How does an antibody grip a surface where greasy side chains lie among charged and polar ones? It has to cover the hydrocarbon while offering partners to the polar groups it cuts off from water. That is the problem at this site on a Roadblock/LAMTOR2 domain-containing protein from Mycobacteriaceae, where strands, helices and loops meet.

The target sequence is: MSVSWRETASDDCQADFDALLDECIGIAANNLVRNWGLDPTAIAVDARGGKSVVMAEDSHGLSSREELVNSLRSSASAIRSFAIVSRVSDDSADTLIEIHLEHRDIAIQMVFPYEIPDSATFDLGTPRSAVADHRLFTREYR

The starting binder, an antibody Fv, is: VH: QVQLVQSGAEVKKPGASVKVSCKAFGYTSNKYIMHWVRQAPGQGLEWVGWIYFDSDITNYAQKFQGRVTMTRDTSISTAYMELSRLRSDDTAVYYCARAIRYLTGFDIWGQGTMVTVSS VL: DIQMTQSPSSVSASVGDRVTIACRASESIGIALNWYQQRPGKAPQLLIYAAKRLESGVPSRFSGSGSGTDFTLTINSLQPEDFATYYCQQSTYSPWTFGGGTKLEIK

Predicted starting complex, target first:
Amino acid sequence: MSVSWRETASDDCQADFDALLDECIGIAANNLVRNWGLDPTAIAVDARGGKSVVMAEDSHGLSSREELVNSLRSSASAIRSFAIVSRVSDDSADTLIEIHLEHRDIAIQMVFPYEIPDSATFDLGTPRSAVADHRLFTREYR
Amino acid sequence: QVQLVQSGAEVKKPGASVKVSCKAFGYTSNKYIMHWVRQAPGQGLEWVGWIYFDSDITNYAQKFQGRVTMTRDTSISTAYMELSRLRSDDTAVYYCARAIRYLTGFDIWGQGTMVTVSS
Amino acid sequence: DIQMTQSPSSVSASVGDRVTIACRASESIGIALNWYQQRPGKAPQLLIYAAKRLESGVPSRFSGSGSGTDFTLTINSLQPEDFATYYCQQSTYSPWTFGGGTKLEIK
């Protein structure tokens, strides 16, 4: 299912999602082109538009998407949007990036196939997008 | 143990630029945020901005937008802060400081780099 | 910008005293409030993060409390090595801002 959040979301949400998407793609490209692997990483936007990179609380060297969301929960009232970028795979492709974008009003999952044809090139394919469940801004926090 | 070692003191004229380096030792992960904080002589601490060392994502205080550029070189574990169009009130000790956890403080600090801007 | 107001700006105390330093945010910042110690001529060092969590290696005579807008750093049984300037700093909203500092002098 394709979702056009650029048509239905508020101007602030659209601006946040565009910036978060660009930054998440940048994180993925930098790590994957260099063959560093890609651990799940989050970027948060505070209520004043400031950004932070979100790292899980030290859980003995492992980060997960749930640990990232748990870290955000301690400051959920101060955050207006965030994204999580992860490398994933499914039956259809081996080389996929998932970006979870979340604002109070809407959450979007985007999945990009990618290719690295040489050591300097990172090629993104056409994403699939869908409305996702909120992970941070659940009914209690909205 | 993790240590941050900064480049040496700089004396500059108004209008010039300065580039301060901060090299990390004893930590092999690139998954940290490098903050830059300055302290004018006899004054308190002022946050300049940060760079995520794993990538080139940055966030600058509005006061420094357009004059500051933060970069990093992962091959030598070094972060940089360049401040342009210097003026006398940019005279300060500039610190790099690491943050590894979300919304926590800066757990490791460099020794500081004195930048003096005088005519 | 979030204004961080520290009080007092300076304090003199004796070894063994209990010292309390206050920090007030101009708006609620939740619990993302950090405390630093800066000895003369040295870089700041993190003492407390998330309002009340002691950084590794910090003596237990240091404690922090508060949430929202009002925060406190307490030093129980002051030691000679505790003379320094202390700063609070909020890390909830960019730009991350510091209090003006509290200079602690040992009598």

Every structure and binding effect described here is a computer prediction, not a measurement. Binder residues are marked heavy or light and numbered sequentially along each chain. Each design is compared with the parent, the best design up to that point.

## Heavy position 102

What happens on changing heavy tyrosine 102 to serine, in CDR-H3? Predicted binding is greatly reduced. The tyrosine lies against target Val54, Ser71 and Leu72 and hydrogen-bonds to Ser75, whereas the serine design has no reliable modelled placement. Serine keeps a hydroxyl but probably lacks the reach and bulk to replace the ring.

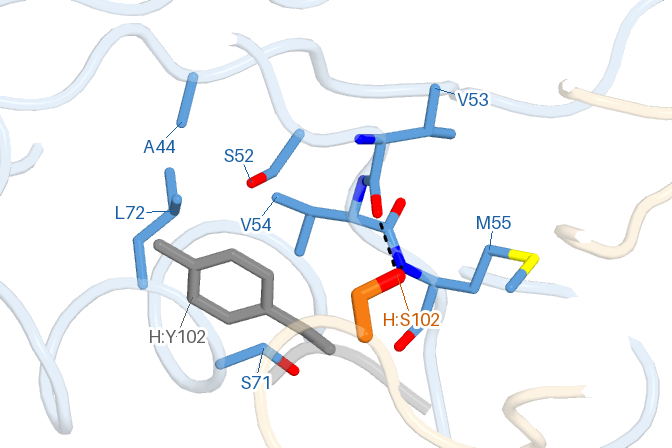
Heavy tyrosine 102 to serine near target Val54, Ser71 and Leu72, with the old side chain gray, the new one orange and target residues blue. Each close-up shows one of several predicted models, with close polar atoms joined by dashes; only those that persist from model to model count as bonds in the text.

## Light position 96

How does light tryptophan 96 to arginine, in CDR-L3, fare? It sharply reduces predicted binding. The tryptophan only grazes target Lys51 and Ser52, so lost contacts hardly explain why the modelled complex becomes uncertain. The ring may support the neighbouring loops, or arginine may be repelled by target Lys51.

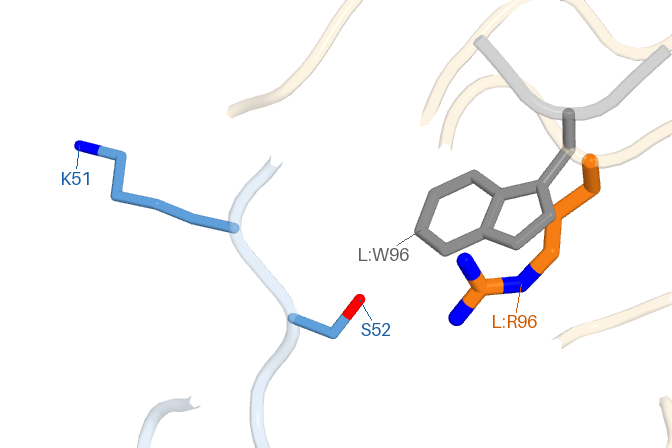
Light tryptophan 96 to arginine, beside target Lys51 and Ser52.

## Light position 92

What does light threonine 92 to leucine do in the same loop? Predicted binding is improved. Threonine skims target Asp46 and Ala78, while leucine settles against Ser75 and Ala78. The longer nonpolar side chain seems to close a gap, and this design becomes the parent.

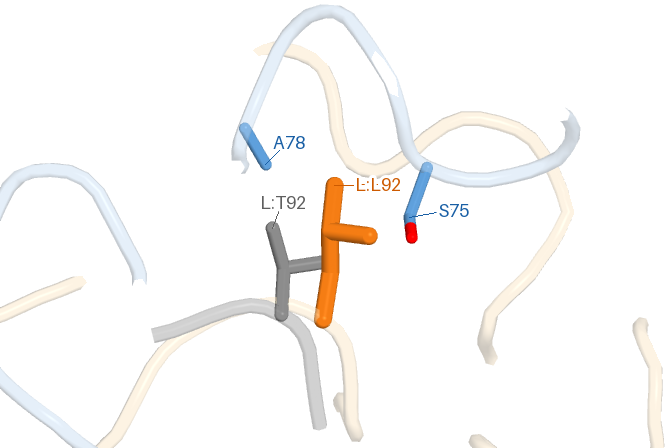
Light threonine 92 to leucine, with target Ser75 and Ala78.

## Heavy position 57

What follows from heavy isoleucine 57 to valine, in CDR-H2? Predicted binding is much reduced. Isoleucine rests on target Glu23 and Ile27, along a helix, and with valine no dependable arrangement emerges. Valine is just one carbon smaller, which suggests that reach matters here.

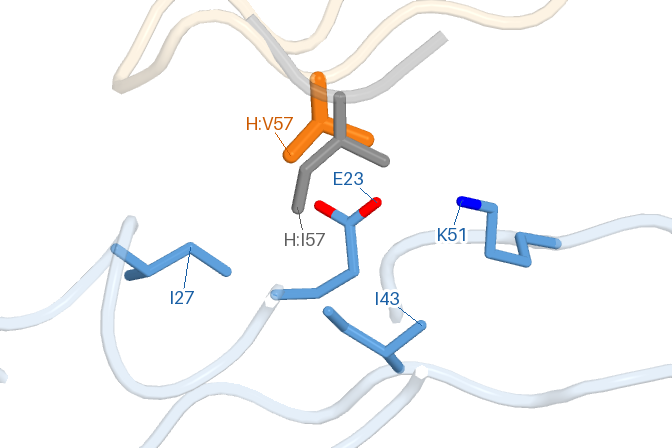
Heavy isoleucine 57 to valine, near target Glu23, Ile27 and Ile43.

## Heavy positions 58 and 101

What if heavy threonine 58 to glutamine, in CDR-H2, accompanies heavy arginine 101 to histidine, in CDR-H3? Together they greatly reduce predicted binding. In the parent, the threonine's backbone hydrogen-bonds to target Lys51, and the arginine brushes target Met55. The new design cannot be placed with confidence, and the loss cannot be assigned to either change alone.

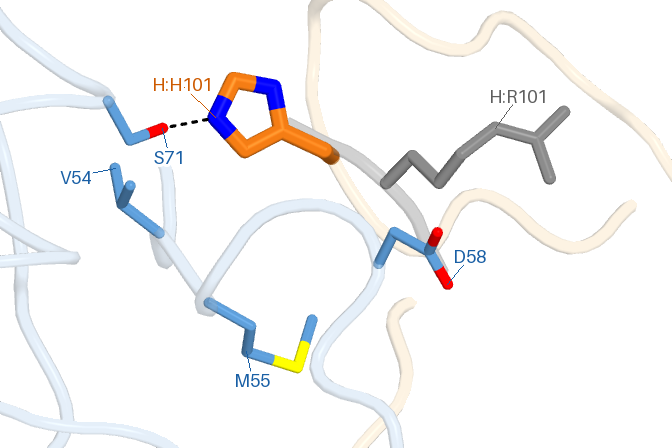
Heavy arginine 101 to histidine, near target Val54, Met55, Asp58 and Ser71.

## Heavy position 33

Where does heavy isoleucine 33 to tryptophan, in CDR-H1, lead? It leaves predicted binding strongly reduced. Isoleucine makes a nonpolar contact with target Met55, but the tryptophan design yields no convincing complex. Its double ring is probably too bulky for the space.

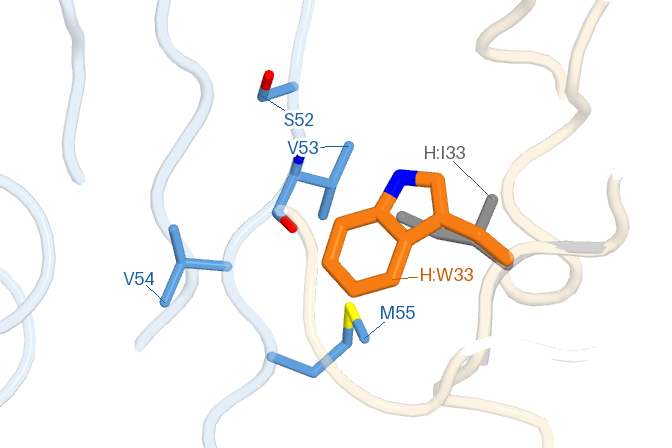
Heavy isoleucine 33 to tryptophan, overlaid on the parent's pose near target Val53 and Met55.

## Heavy position 52

What is the effect of heavy tyrosine 52 to aspartate, in CDR-H2? Predicted binding is severely reduced. The ring covers target Val53 and Met55, and with aspartate the binder's position is unresolved. A short, charged side chain would likely cover this greasy patch poorly and pay a price for shedding water.

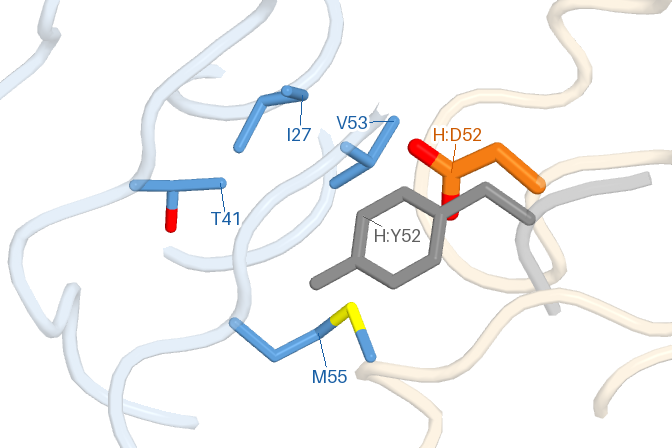
Heavy tyrosine 52 to aspartate, overlaid on the parent's pose near target Ile27, Val53 and Met55.

## Light position 27

How does the design respond to light glutamate 27 to threonine, in CDR-L1? Its predicted binding is greatly reduced. Glutamate forms a salt bridge with target Arg48, which a short, neutral threonine cannot replace. No trustworthy placement remains, suggesting that the charge pair helps anchor the light chain.

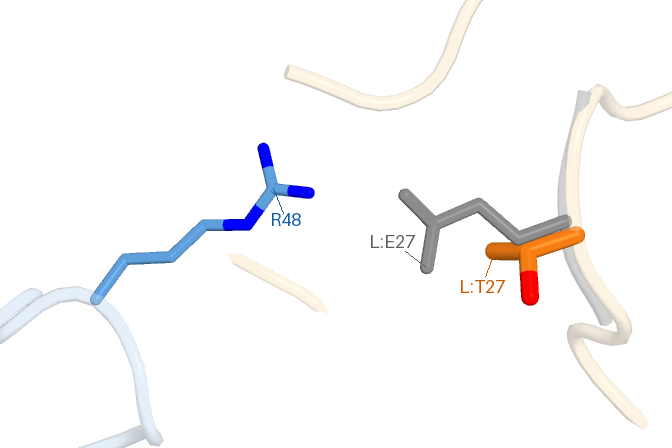
Light glutamate 27 to threonine, overlaid on the parent's pose beside target Arg48.

## Heavy positions 52 and 58

What comes of pairing heavy tyrosine 52 to isoleucine with heavy threonine 58 to isoleucine? Predicted binding is reduced by a wide margin. The parent's ring contact with target Val53 and Met55 and its backbone bond to target Lys51 give way to an uncertain complex. Losing the ring is a plausible cause, but this design does not separate the changes.

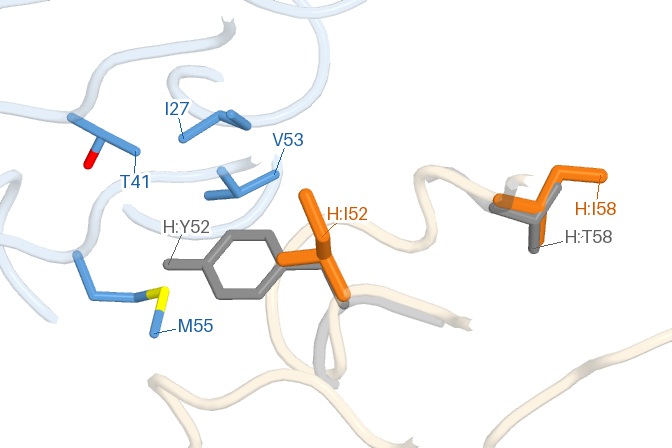
Heavy tyrosine 52 to isoleucine and heavy threonine 58 to isoleucine, overlaid on the parent's pose with target Ile27, Val53 and Met55.

## Heavy position 101

What does heavy arginine 101 to asparagine do? It improves predicted binding. Where arginine only brushes target Met55, asparagine sits against it, hydrogen-bonds to its backbone and also bonds to target Glu57. A compact amide appears better placed for these partners than a long, flexible side chain. Heavy Tyr102 loses its contact with target Ser71, but the change is carried forward in the new parent.

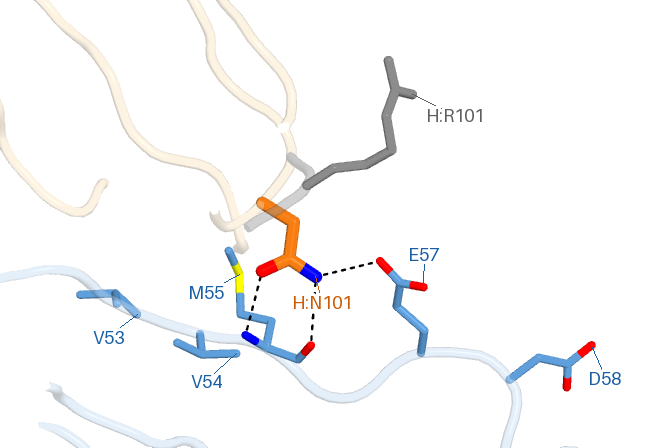
Heavy arginine 101 to asparagine, near target Val54, Met55 and Glu57.

## Heavy position 52 again

How does heavy tyrosine 52 to leucine fare on its own? Predicted binding is greatly reduced. In this parent the tyrosine spans target Ile27, Val53 and Met55, while leucine gives no credible placement. Taken with the aspartate and isoleucine designs, this suggests that the patch needs the ring's breadth as well as its nonpolar character.

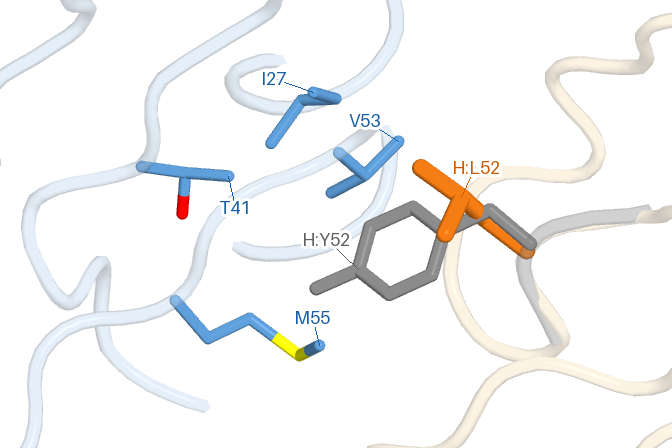
Heavy tyrosine 52 to leucine, overlaid on the parent's pose near target Ile27, Val53 and Met55.

## Light position 92 again

What happens with light leucine 92 to threonine, which restores the starting residue? The reversal sharply reduces predicted binding. Leucine's close fit against target Ala78 gives way to glancing contact with Asp46 and Ala78, and heavy Trp50 and Thr58 lose hydrogen bonds to target Lys51. New contacts, heavy Asn101 with target Val54 and heavy Tyr102 with target Ser75, do not compensate. Leucine may help seat both chains, and it stays.

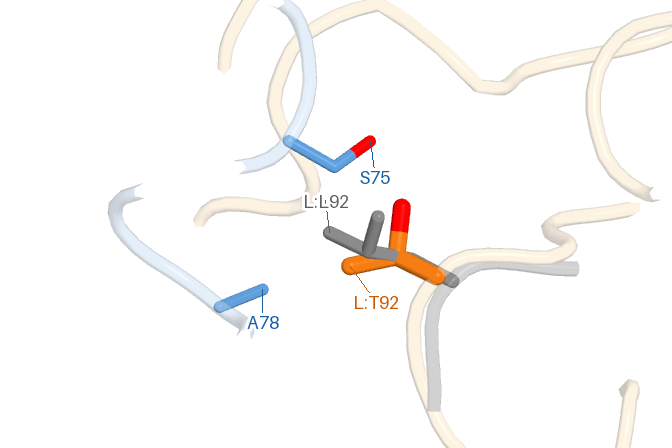
Light leucine 92 to threonine, with target Ser75 and Ala78.

## Heavy position 32

What results from heavy tyrosine 32 to arginine, in CDR-H1? Predicted binding is much reduced. The tyrosine scarcely reaches target Met55, yet with arginine the complex cannot be modelled reliably. Contacts do not explain this, though the ring might help shape its loop.

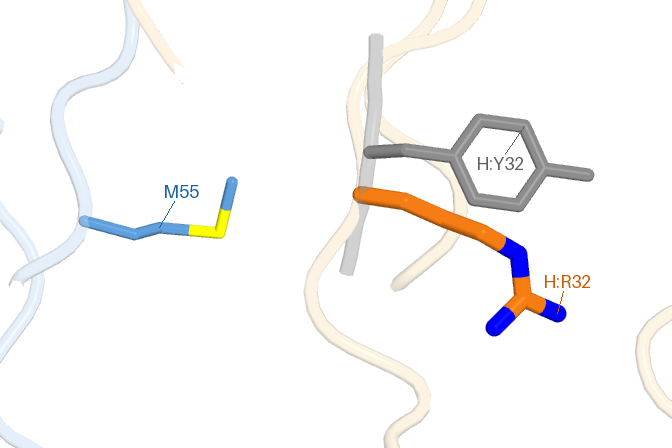
Heavy tyrosine 32 to arginine, beside target Met55.

## Heavy position 54 and light position 52

What if heavy aspartate 54 to asparagine, in CDR-H2, comes with light lysine 52 to aspartate, in CDR-L2? Predicted binding is improved, and both changes are kept. Like the aspartate before it, heavy Asn54 hydrogen-bonds to target Asn31 and, through its own backbone, to target Asn30. Light position 52 has no lasting target contact in either form. Elsewhere, heavy Lys31 trades a hydrogen bond with target Asn31 for a salt bridge with target Asp39. Removing a nearby negative charge might free that lysine, but neither change can be credited alone.

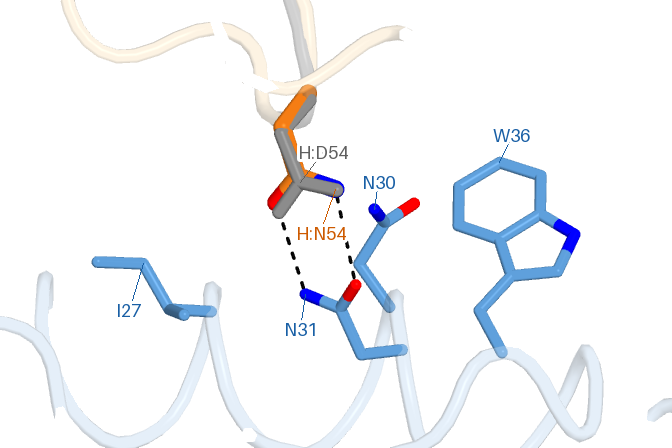
Heavy aspartate 54 to asparagine, near target Ile27, Asn30, Asn31 and Trp36.

## Heavy position 55

How does heavy serine 55 to arginine, in CDR-H2, turn out? Predicted binding is strongly reduced. Serine lightly touches target Ile27 and Asn30, while arginine presses against Gly26 and Ile27. Meanwhile heavy Trp50 loses its hydrogen bond to the backbone of target Lys51, and heavy Asn59 no longer nestles against that lysine. The added bulk may nudge the loop out of place.

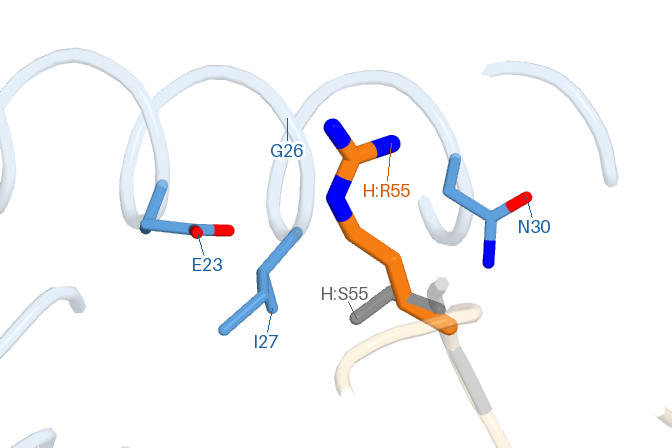
Heavy serine 55 to arginine, near target Glu23, Gly26, Ile27 and Asn30.

## What this target wants

The best design combines light threonine 92 to leucine, heavy arginine 101 to asparagine, heavy aspartate 54 to asparagine and light lysine 52 to aspartate. Its predicted binding is greatly improved over the start, and its interface is modelled with confidence.

Its sequence is: VH: QVQLVQSGAEVKKPGASVKVSCKAFGYTSNKYIMHWVRQAPGQGLEWVGWIYFNSDITNYAQKFQGRVTMTRDTSISTAYMELSRLRSDDTAVYYCARAINYLTGFDIWGQGTMVTVSS VL: DIQMTQSPSSVSASVGDRVTIACRASESIGIALNWYQQRPGKAPQLLIYAADRLESGVPSRFSGSGSGTDFTLTINSLQPEDFATYYCQQSLYSPWTFGGGTKLEIK

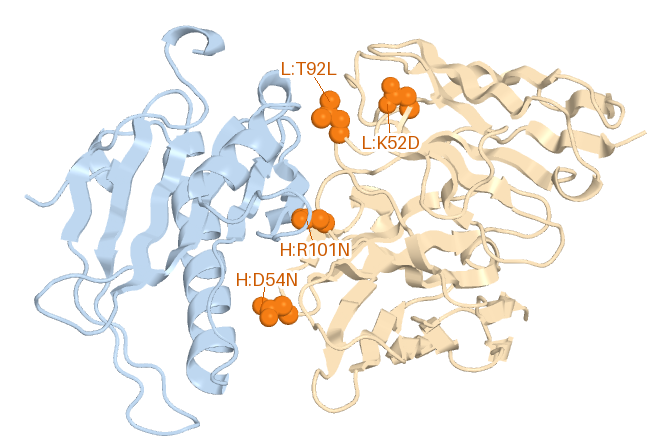
The whole final complex, with the target pale blue, the binder pale orange and side chains that differ from the start as orange spheres.

The predictions favor aromatic cover for the target strand from Lys51 to Met55, supplied by heavy Trp50, Tyr52 and Tyr102. Around these they favor closely sized aliphatic side chains: heavy Ile33 on target Val53 and Met55, heavy Ile57 on target Glu23, Ile27 and Ile43, and light Leu92 on target Ser75 and Ala78.

They also favor matched polar partners. Heavy Asn101 offers a short amide to the target's Met55 backbone and Glu57, heavy Asn54 meets target Asn30 and Asn31, and salt bridges join light Glu27 to target Arg48 and heavy Lys31 to target Asp39.

The predictions disfavor replacing the interface tyrosines at heavy 52 and 102 with smaller residues, shortening heavy Ile57, enlarging heavy Ile33 or Ser55, and putting threonine at light 27 or 92. They also argue against arginine in place of heavy Tyr32 or light Trp96, since a ring that hardly meets the target may still matter to the fit.